# Antibody substitutions against an MSBL1 glutaredoxin domain

The surface covered by this antibody Fv combines a proline-rich loop flanked by acidic residues, a second loop with exposed leucine and phenylalanine, and an arginine-bearing helix beside a strand. It belongs to a glutaredoxin domain-containing protein from candidate division MSBL1. However plausible they look, the structures and binding effects described here are computed, not measured.

Target sequence: MHIQVFVEMPPDPCPACGETVELARKLRRNYTVDLIDVNLQRFNRDARAWDDATGGHVPAIRLIRKNGIEWIRGKSEVLRFKEKMEGRS

Starting Fv: VH: EVQLQQSGPELVKPGASVKISCKASGYNFEFDIVHWVKQSHGKSLEWVGYTTPYDDTTGYNQKFKSKATLTLDNSSRTAYMELRSLTSEDSAVYYCVRDGWTGSSSYIDYWGQGTTLTVSS VL: DIKMTQSPSSMYASLGERVTITCKASQGISNRLSWFQQKPGKSPKTLIYRASTLADGVPSRFSGSGSGQDYSLTISSLEYEDMGIYYCLQRYGPPFTFGAGTKLELK

Computed backbone of the complex, before any changes:
């Protein structure tokens, strides 16, 4: 599973972006994880996909599996996903 | 605390190259974004480009793509900017700027002290 | 590239005056605008980020406003320590671009 994490970094951080970056660091131990600053990458392929799929909401997570893509959109869903993944130890 | 220490002033001849360093002392360097900024004539500010310690990605303002090379040494927590084929137009103060978390949600100023480059014939 | 048009290029003001500096972007930047202060011989220092959020440690006499393409920095009552050059920066998309700066001088 390839994981893409979409955030806004300081000085323009989004709510829960710090917690989402912490999650990305932990997930990188077991998965391929990209950390994407949506402002720095705004005109790139992955940020365009994020904007199309989420309407520009941050934080967001894209889960890429062999035959499927899943989006986790917004603070509440990301924090719920974080708890789920931390419980899988 | 994050501290950014840049290498000292440089006086060089046209056509030479120079490598400016920016050393972080602190933690969580892995998720920092390191930017470089040029200030000409004590006023004009330009974004040169960035590197990401996390995945070693580099991007450039197209204006500087043939002039600058941005690199990282994660083991020493040091970012580098090499400027090549120097001319008097490259004389400026160069800043590194780090966007990153301090381990808290508070924002602090992450600008280096600047490195003065003088290119003279 | 997103052009930032900053006005005025320089100004004189007296202590205690209200000062306003403006930036106009060539397209909407969704409040991804920072304001910086630079004193002689020093690195720039962030005052405002995301158009209106005051950075930690910045005096409350500084405020930012605006949306879309049009943004302003206001100093409610000018103090001697506020002399210097002020810049806006759009952080909406690369290349990130600065305004040309406003030099604020004591009258």

Binder residues carry H: for the heavy chain or L: for the light chain, and residues without a prefix belong to the target. Numbering is sequential along each chain.

## Design 1

The substitutions are H:Phe31→Tyr in CDR-H1 and H:Asp99→Asn in CDR-H3. In the starting Fv, which serves as the baseline, the phenylalanine rests on Arg25 and Leu35, and the aspartate lies against Pro10.

Predicted affinity rises sharply, and this design becomes the baseline. H:Tyr31 keeps the old contacts and adds Val21, while H:Asn99 reaches Pro11 as well as Pro10. A neutral amide is probably easier to bury against prolines than a carboxylate, but either substitution could account for the gain.

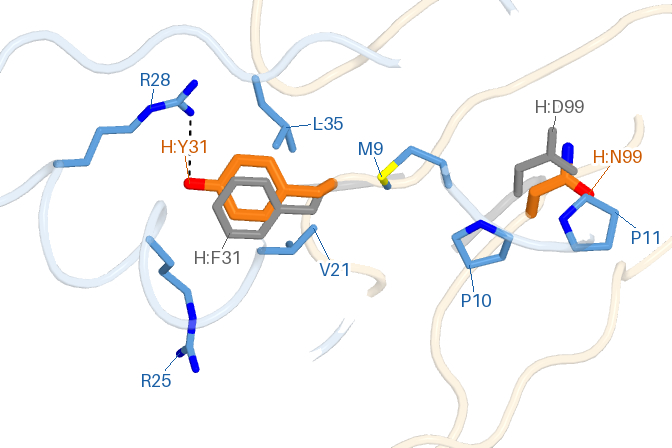
H:Phe31→Tyr and H:Asp99→Asn near Pro10, Pro11, Val21, Arg25 and Leu35, with old side chains gray, new ones orange and target residues blue. Each close-up shows one of several predicted models, with close polar atoms joined by dashes; the discussion ignores those that don't recur across predictions.

## Design 2

This design combines H:Tyr107→Met, L:Arg50→Tyr and L:Pro94→Phe. H:Tyr107 in CDR-H3 covers Pro10 and Pro11, L:Arg50 in CDR-L2 forms a salt bridge with Glu8 and hydrogen bonds with Asp12, and L:Pro94 in CDR-L3 sits against Leu40 and Phe43.

The variant is predicted to bind worse, so the baseline stands. L:Tyr50 still holds Asp12 but lacks the salt bridge, L:Phe94 only grazes Phe43, and H:Met107 meets Pro10 and Pro13. Lost charge pairing and a looser fit around Leu40 may both contribute.

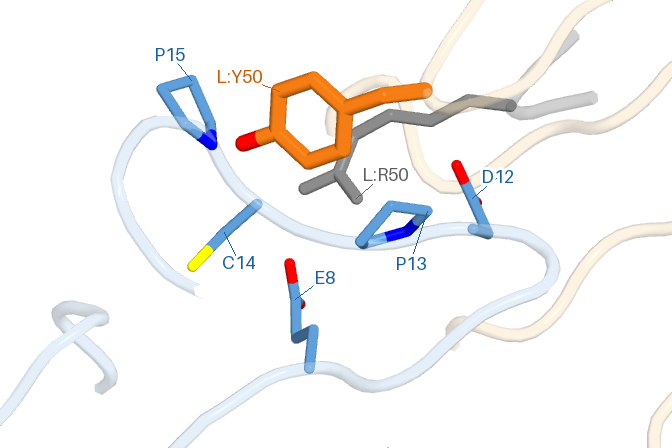
L:Arg50→Tyr beside Glu8, Asp12 and Pro13.

## Design 3

H:Tyr50→Met changes a CDR-H2 residue that leans on Leu40 and hydrogen bonds to Gln41.

This substitution alone is predicted to destabilize the complex greatly, and it is dropped. Methionine still touches Leu40, but the Gln41 bond disappears, and H:Ile33 loses contact with Asp37 and Leu40. The tyrosine appears to supply both a polar partner and a rigid ring that supports the neighboring packing, which a flexible methionine would do poorly.

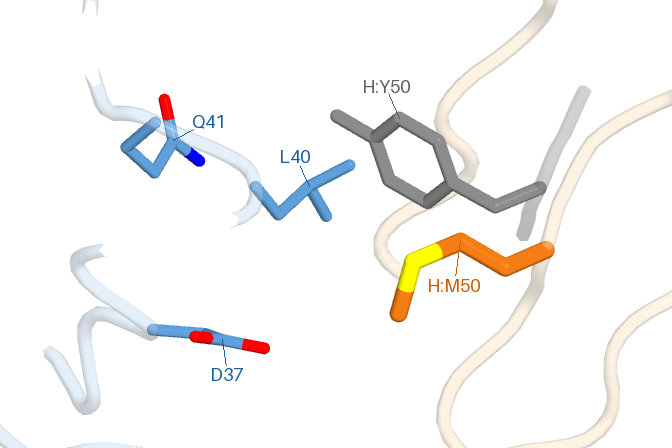
H:Tyr50→Met with Asp37, Leu40 and Gln41.

## Design 4

H:Tyr54→Phe is joined by L:Arg32→Pro and L:Pro94→Phe. In the baseline, H:Tyr54 in CDR-H2 contacts Leu35, L:Arg32 in CDR-L1 pairs with Glu8 while lying near the like-charged Arg42, and L:Pro94 meets Leu40 and Phe43.

Predicted affinity falls steeply, and nothing is carried forward. The Fv cannot be placed reliably on the target, so its new contacts are unknown. Proline removes the charge facing Glu8 and could distort CDR-L1, although its effect cannot be separated from the others.

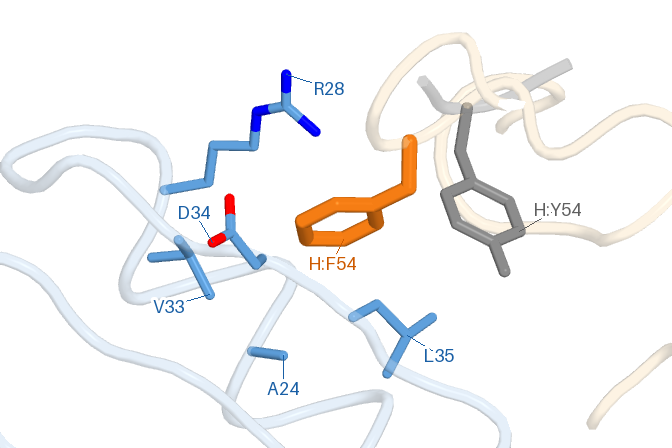
H:Tyr54→Phe near Arg28, Val33, Asp34 and Leu35.

## Design 5

Here the light chain receives L:Arg32→Leu and L:Phe96→Leu. The arginine forms a salt bridge with Glu8, and the phenylalanine, in CDR-L3, lies against Asn39 and Leu40.

The pair is predicted to bind far worse, leaving the baseline in place. No dependable binding geometry emerges. Any relief of repulsion from Arg42 seems to be outweighed by losing a partner for Glu8, by shrinking the side chain beside Leu40, or by both.

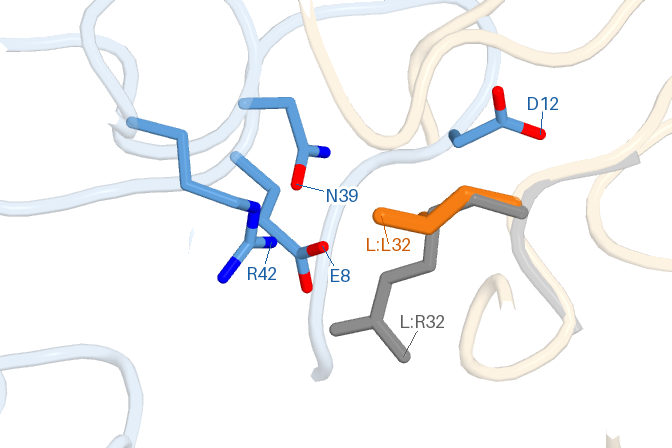
L:Arg32→Leu laid onto the earlier design's pose, near Glu8, Asp12, Asn39 and Arg42.

## Design 6

L:Arg32→Asp reverses the charge next to Glu8 and Arg42, while L:Tyr49→Leu replaces a framework ring that touches Pro11.

A large fall in predicted affinity follows, and both substitutions are discarded. The modelled arrangement is too uncertain to assign contacts. Aspartate might complement Arg42, but it would also face the acidic Glu8. Designs 4 to 6 all remove L:Arg32, which suggests that its salt bridge matters, though none tests it alone.

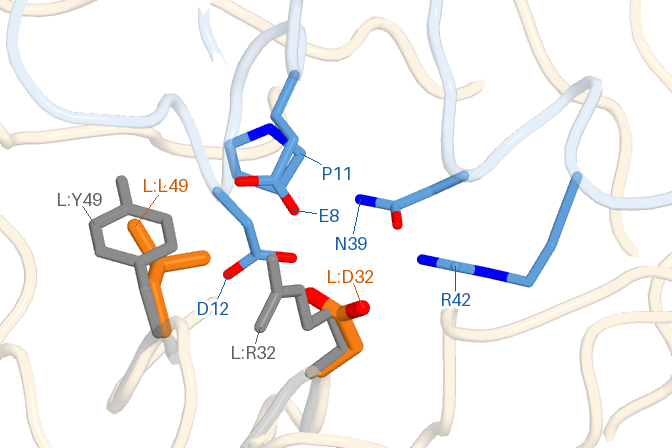
L:Arg32→Asp and L:Tyr49→Leu laid onto the earlier design's pose, with Glu8, Pro11 and Arg42.

## Design 7

The substitutions are H:Pro53→Glu, H:Ser106→Gly and L:Arg91→Tyr. The heavy-chain residues, in CDR-H2 and CDR-H3, have no consistent target contact. L:Arg91 in CDR-L3 touches Pro11 and forms a salt bridge with Asp12.

Together they are predicted to stabilize the complex, and all three enter the baseline. L:Tyr91 lies against Asp12 and hydrogen bonds to it. L:Arg50 exchanges a backbone hydrogen bond to Asp12 for a salt bridge, and L:Tyr49 also reaches that residue. Asp12 thus keeps a positive partner, perhaps with less crowding of arginines around it. H:Glu53 and H:Gly106 stay off the target but could influence loop shape.

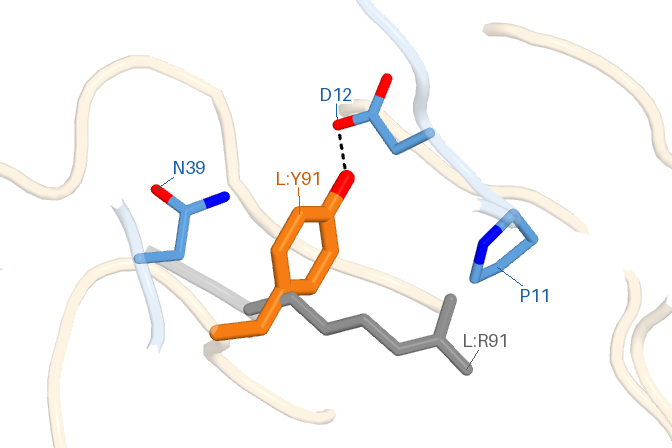
L:Arg91→Tyr beside Pro11, Asp12 and Asn39.

## Design 8

This design carries H:Tyr31→His, H:Tyr54→Leu and L:Pro94→Phe. H:Tyr31 rests on Arg25, and L:Pro94 on Leu40 and Phe43. H:Tyr54 now spans Arg28, Val33, Asp34 and Leu35, with its hydroxyl bonded to the Val33 backbone and its own backbone bonded to Arg28.

Binding is predicted to be much worse, and the baseline is unchanged. There is no trustworthy model of the new interface. Leucine may be too small to bridge the helix and strand, but the other substitutions could be just as costly.

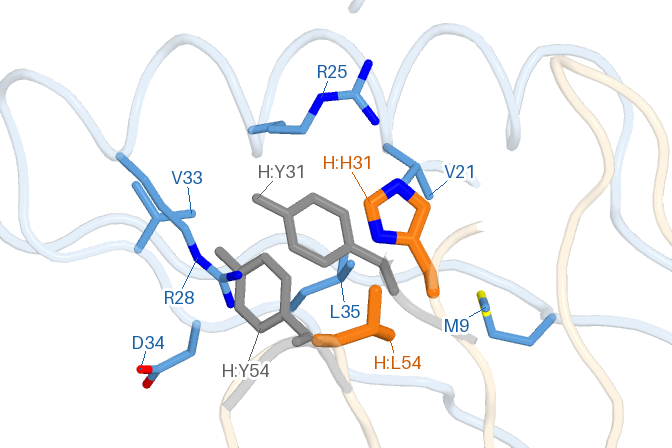
H:Tyr54→Leu and H:Tyr31→His with Arg25, Arg28, Val33 and Leu35.

## Design 9

H:Glu30→Thr is a single substitution in CDR-H1. The glutamate pairs with Arg28 in the starting Fv, but in the current baseline it only brushes Arg25.

Predicted affinity rises, making this the new baseline. Threonine touches Arg25 just as lightly, and elsewhere L:Tyr49 loses its contact with Asp12. The gain belongs to this substitution, but the contacts do not explain it.

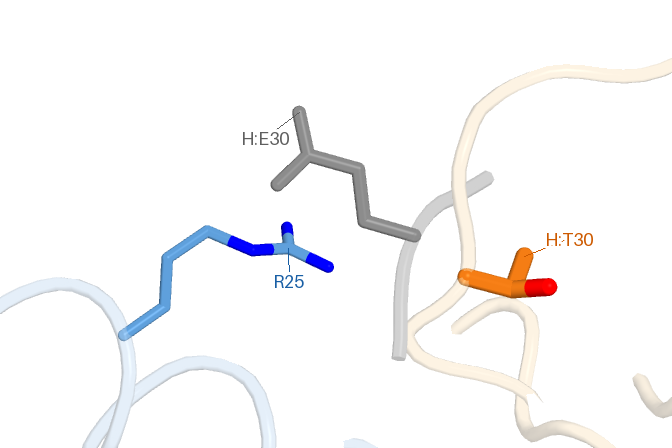
H:Glu30→Thr near Arg25, with the old binder laid onto the new pose.

## Design 10

H:Tyr54→Ser and H:Asp55→Lys alter neighbors in CDR-H2. The tyrosine covers Arg28 and the strand from Val33 to Leu35, while the aspartate just reaches Arg28.

The combination is predicted to destabilize the complex severely and is not kept. H:Ser54 makes only glancing contact with Arg28, and H:Lys55 has no lasting target partner. CDR-H1 contacts also shift: H:Thr30 gains Glu22 and Arg25, and H:Tyr31 trades Arg25 for Met9. Uncovering the strand is a likely cost, and lysine may be unwelcome near the helix's arginines.

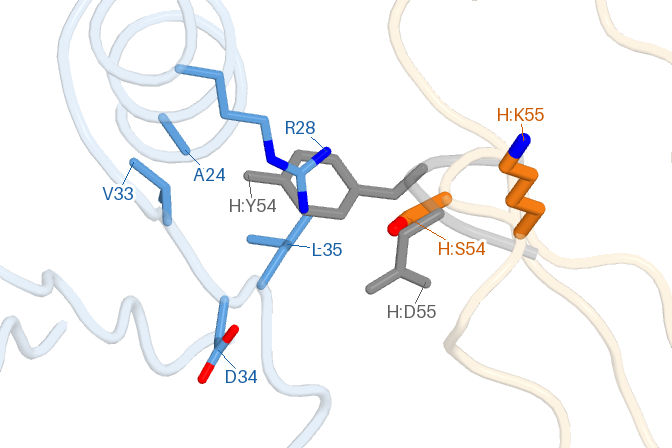
H:Tyr54→Ser and H:Asp55→Lys near Arg28, Val33, Asp34 and Leu35.

## Design 11

H:Ile33→Leu comes with L:Tyr92→Asn. The isoleucine, in CDR-H1, fits against Met9, Asp37 and Leu40. The tyrosine, in CDR-L3, lies on Arg42 and Phe43 and bonds to Arg42 through its backbone.

Predicted affinity falls a long way, so the baseline holds. H:Leu33 loses Asp37, and L:Asn92 hydrogen bonds to Arg42 without the ring's packing. H:His35 also parts from Leu40, H:Tyr31 from Arg25 and H:Tyr54 from its packing on Val33, though H:Tyr54 gains Arg25. Leucine's different branching may unsettle a closely fitted region, compounding the loss of the ring.

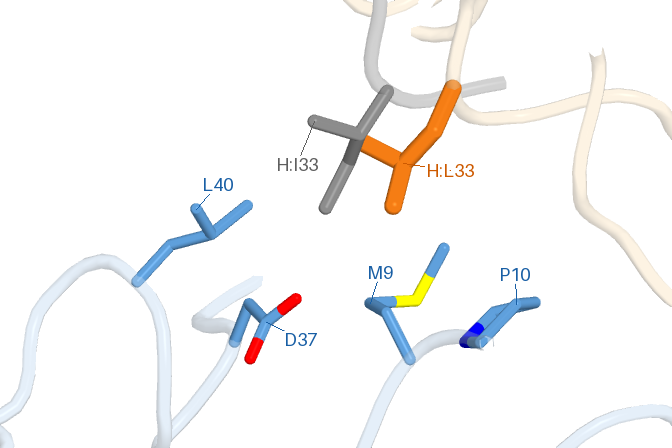
H:Ile33→Leu among Met9, Pro10, Asp37 and Leu40.

## Design 12

H:Glu53→Asp shortens a side chain with no regular target contact. Next to it, H:Tyr54→Phe removes the hydroxyl that bonds to the Val33 backbone.

This design is predicted to bind worse and is set aside. H:Asp53 gains a salt bridge with Arg25, and H:Phe54 contacts Ala24, Arg25, Arg28, Val33 and Leu35. However, the Val33 hydrogen bond and the Asp34 contact vanish, H:Tyr50 loses its bond to Gln41, and H:Ile33 loses Asp37. The new salt bridge apparently does not repay these losses. The smaller drop than in design 10 hints that the ring alone retains some value.

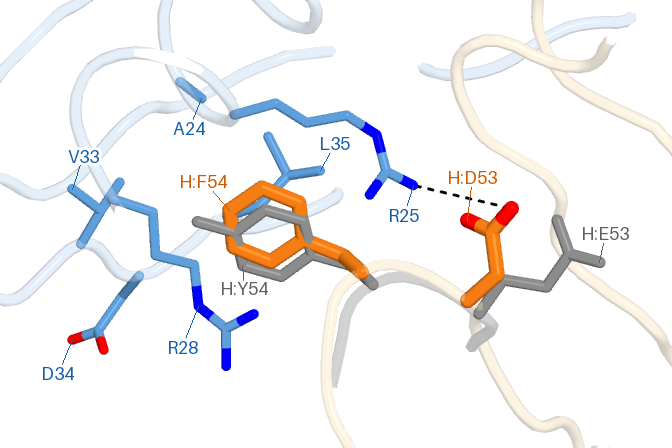
H:Tyr54→Phe and H:Glu53→Asp with Arg25, Arg28, Val33 and Leu35.

## Design 13

The substitutions are H:Tyr54→Asn, H:Ser104→Asn and L:Tyr92→Gly. H:Tyr54 bridges Arg28 and the strand, H:Ser104 in CDR-H3 touches Glu19, and L:Tyr92 covers Arg42 and Phe43.

The complex is predicted to be far less stable, and none of the three is retained. The Fv's position is too uncertain for contacts to be read. Removing aromatic rings from separate parts of the interface is a plausible cause, and glycine may also loosen CDR-L3.

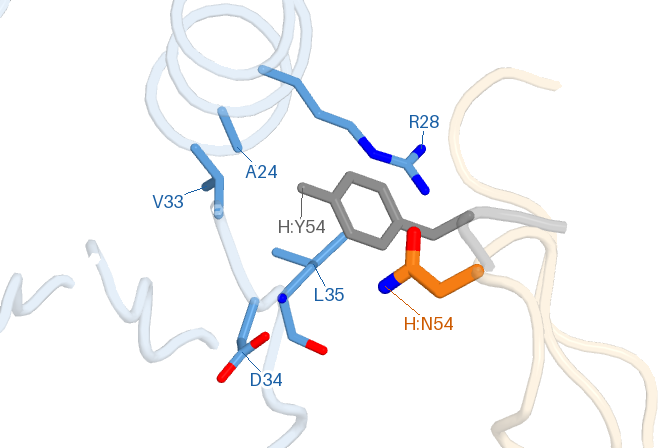
H:Tyr54→Asn laid onto the earlier design's pose, near Arg28, Val33, Asp34 and Leu35.

## Design 14

L:Tyr92→Asp and L:Pro94→Lys place charges in CDR-L3. The tyrosine contacts Arg42 and Phe43, and the proline contacts Leu40 and Phe43.

The variant is predicted to bind much worse than the baseline, which stays. Modelling yields no convincing placement. Although aspartate could in principle pair with Arg42, charged groups beside Leu40 and Phe43 would probably shed water with little compensation.

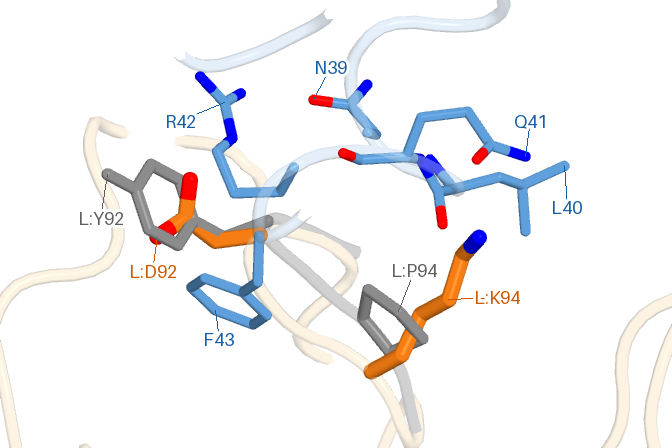
L:Pro94→Lys and L:Tyr92→Asp laid onto the earlier design's pose, beside Leu40, Arg42 and Phe43.

## Design 15

H:Tyr107→His and L:Arg50→Asn both face the proline-rich loop. The tyrosine rests on Pro10 and Pro11. The arginine forms salt bridges with Glu8 and Asp12 and hydrogen bonds to the Pro13 backbone.

Predicted affinity falls, and the pair is dropped. H:His107 scarcely reaches Pro10, and L:Asn50 only skims Asp12 and Pro13. H:Asn99 and H:Ile108 make new contacts with Pro10, apparently without making up the difference. As in design 2, these positions change together, so the lost ring packing and the lost charge are both candidate causes.

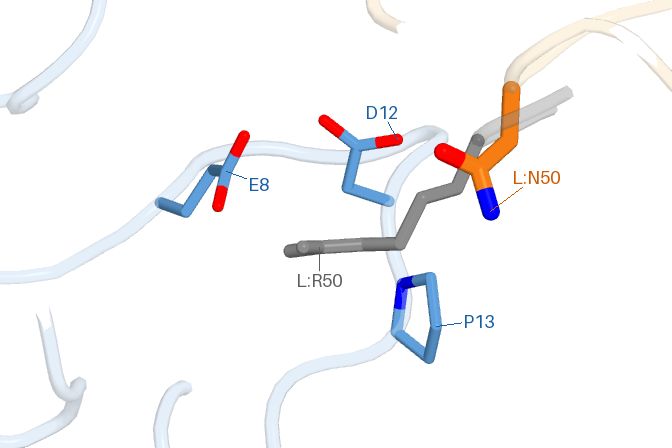
L:Arg50→Asn with Glu8, Asp12 and Pro13.

## Design 16

H:Gly103→Met adds a side chain in CDR-H3, where the glycine lightly touches Gly18 and Glu22 on the helix.

The substitution is predicted to destabilize the complex and is not adopted. Methionine finds no stable contact with the target, while L:Tyr49 regains Asp12. These contacts say little about the loss. Glycine may permit a loop shape or a close approach to the helix that methionine hinders.

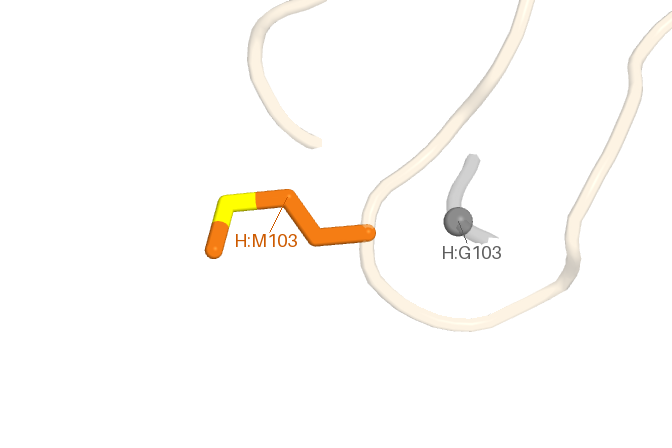
H:Gly103→Met with the old binder laid onto the new pose, and no target residue near enough to draw.

## Design 17

H:Ser104→Asp is paired with L:Tyr92→Asn. The serine touches Glu19, and the tyrosine lies across Arg42 and Phe43.

The design is predicted to bind worse, and the baseline remains. H:Asp104 leaves Glu19, possibly through charge repulsion. L:Asn92 contacts and hydrogen bonds to Arg42 but misses Phe43, and H:Tyr50 loses its bond to Gln41. Design 11 shares L:Tyr92→Asn and falls further, which suggests that H:Ile33→Leu carries a cost of its own there.

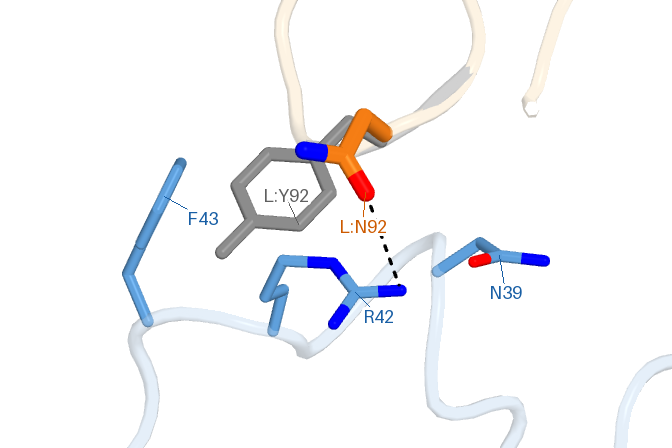
L:Tyr92→Asn beside Asn39, Arg42 and Phe43.

## The resulting Fv

Design 9 is the best overall. It carries H:Glu30→Thr, H:Phe31→Tyr, H:Pro53→Glu, H:Asp99→Asn, H:Ser106→Gly and L:Arg91→Tyr. It is predicted to bind far better than the starting Fv, and its interface is modelled with confidence.

Final Fv: VH: EVQLQQSGPELVKPGASVKISCKASGYNFTYDIVHWVKQSHGKSLEWVGYTTEYDDTTGYNQKFKSKATLTLDNSSRTAYMELRSLTSEDSAVYYCVRNGWTGSSGYIDYWGQGTTLTVSS VL: DIKMTQSPSSMYASLGERVTITCKASQGISNRLSWFQQKPGKSPKTLIYRASTLADGVPSRFSGSGSGQDYSLTISSLEYEDMGIYYCLQYYGPPFTFGAGTKLELK

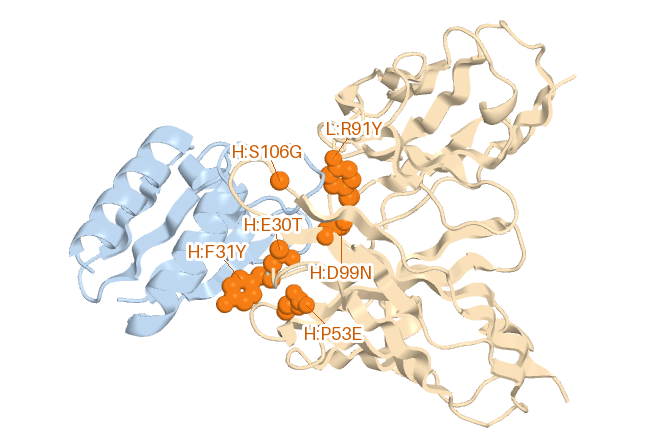
The whole final complex, with the target pale blue, the binder pale orange and side chains that differ from the start as orange spheres.

## What this target wants from a binder

Around Leu40, the predictions favor a snug, largely nonpolar enclosure made of H:Ile33, H:His35, H:Trp47, H:Tyr50, L:Pro94 and L:Phe96, with L:Tyr92 covering nearby Arg42 and Phe43. The clearest evidence is for H:Tyr50, which also bonds to Gln41. Between the helix and strand, they favor H:Tyr54, whose ring provides packing and whose hydroxyl reaches the Val33 backbone.

At the proline-rich loop, the favored pattern is neutral or aromatic side chains over the prolines, namely H:Asn99, H:Tyr107 and the never-varied H:Trp101. The flanking Glu8 and Asp12 are met by positive charge from L:Arg32 and L:Arg50 and a hydrogen bond from L:Tyr91. Along the helix, the predictions prefer H:Thr30, H:Tyr31 and the small H:Gly103.

They argue against shrinking the interface aromatics, removing the arginines that face Glu8, putting bulk or charge in place of L:Pro94, and placing an acid beside Glu19. Most of these preferences are inferred from combined substitutions, since only H:Glu30, H:Tyr50 and H:Gly103 are changed on their own.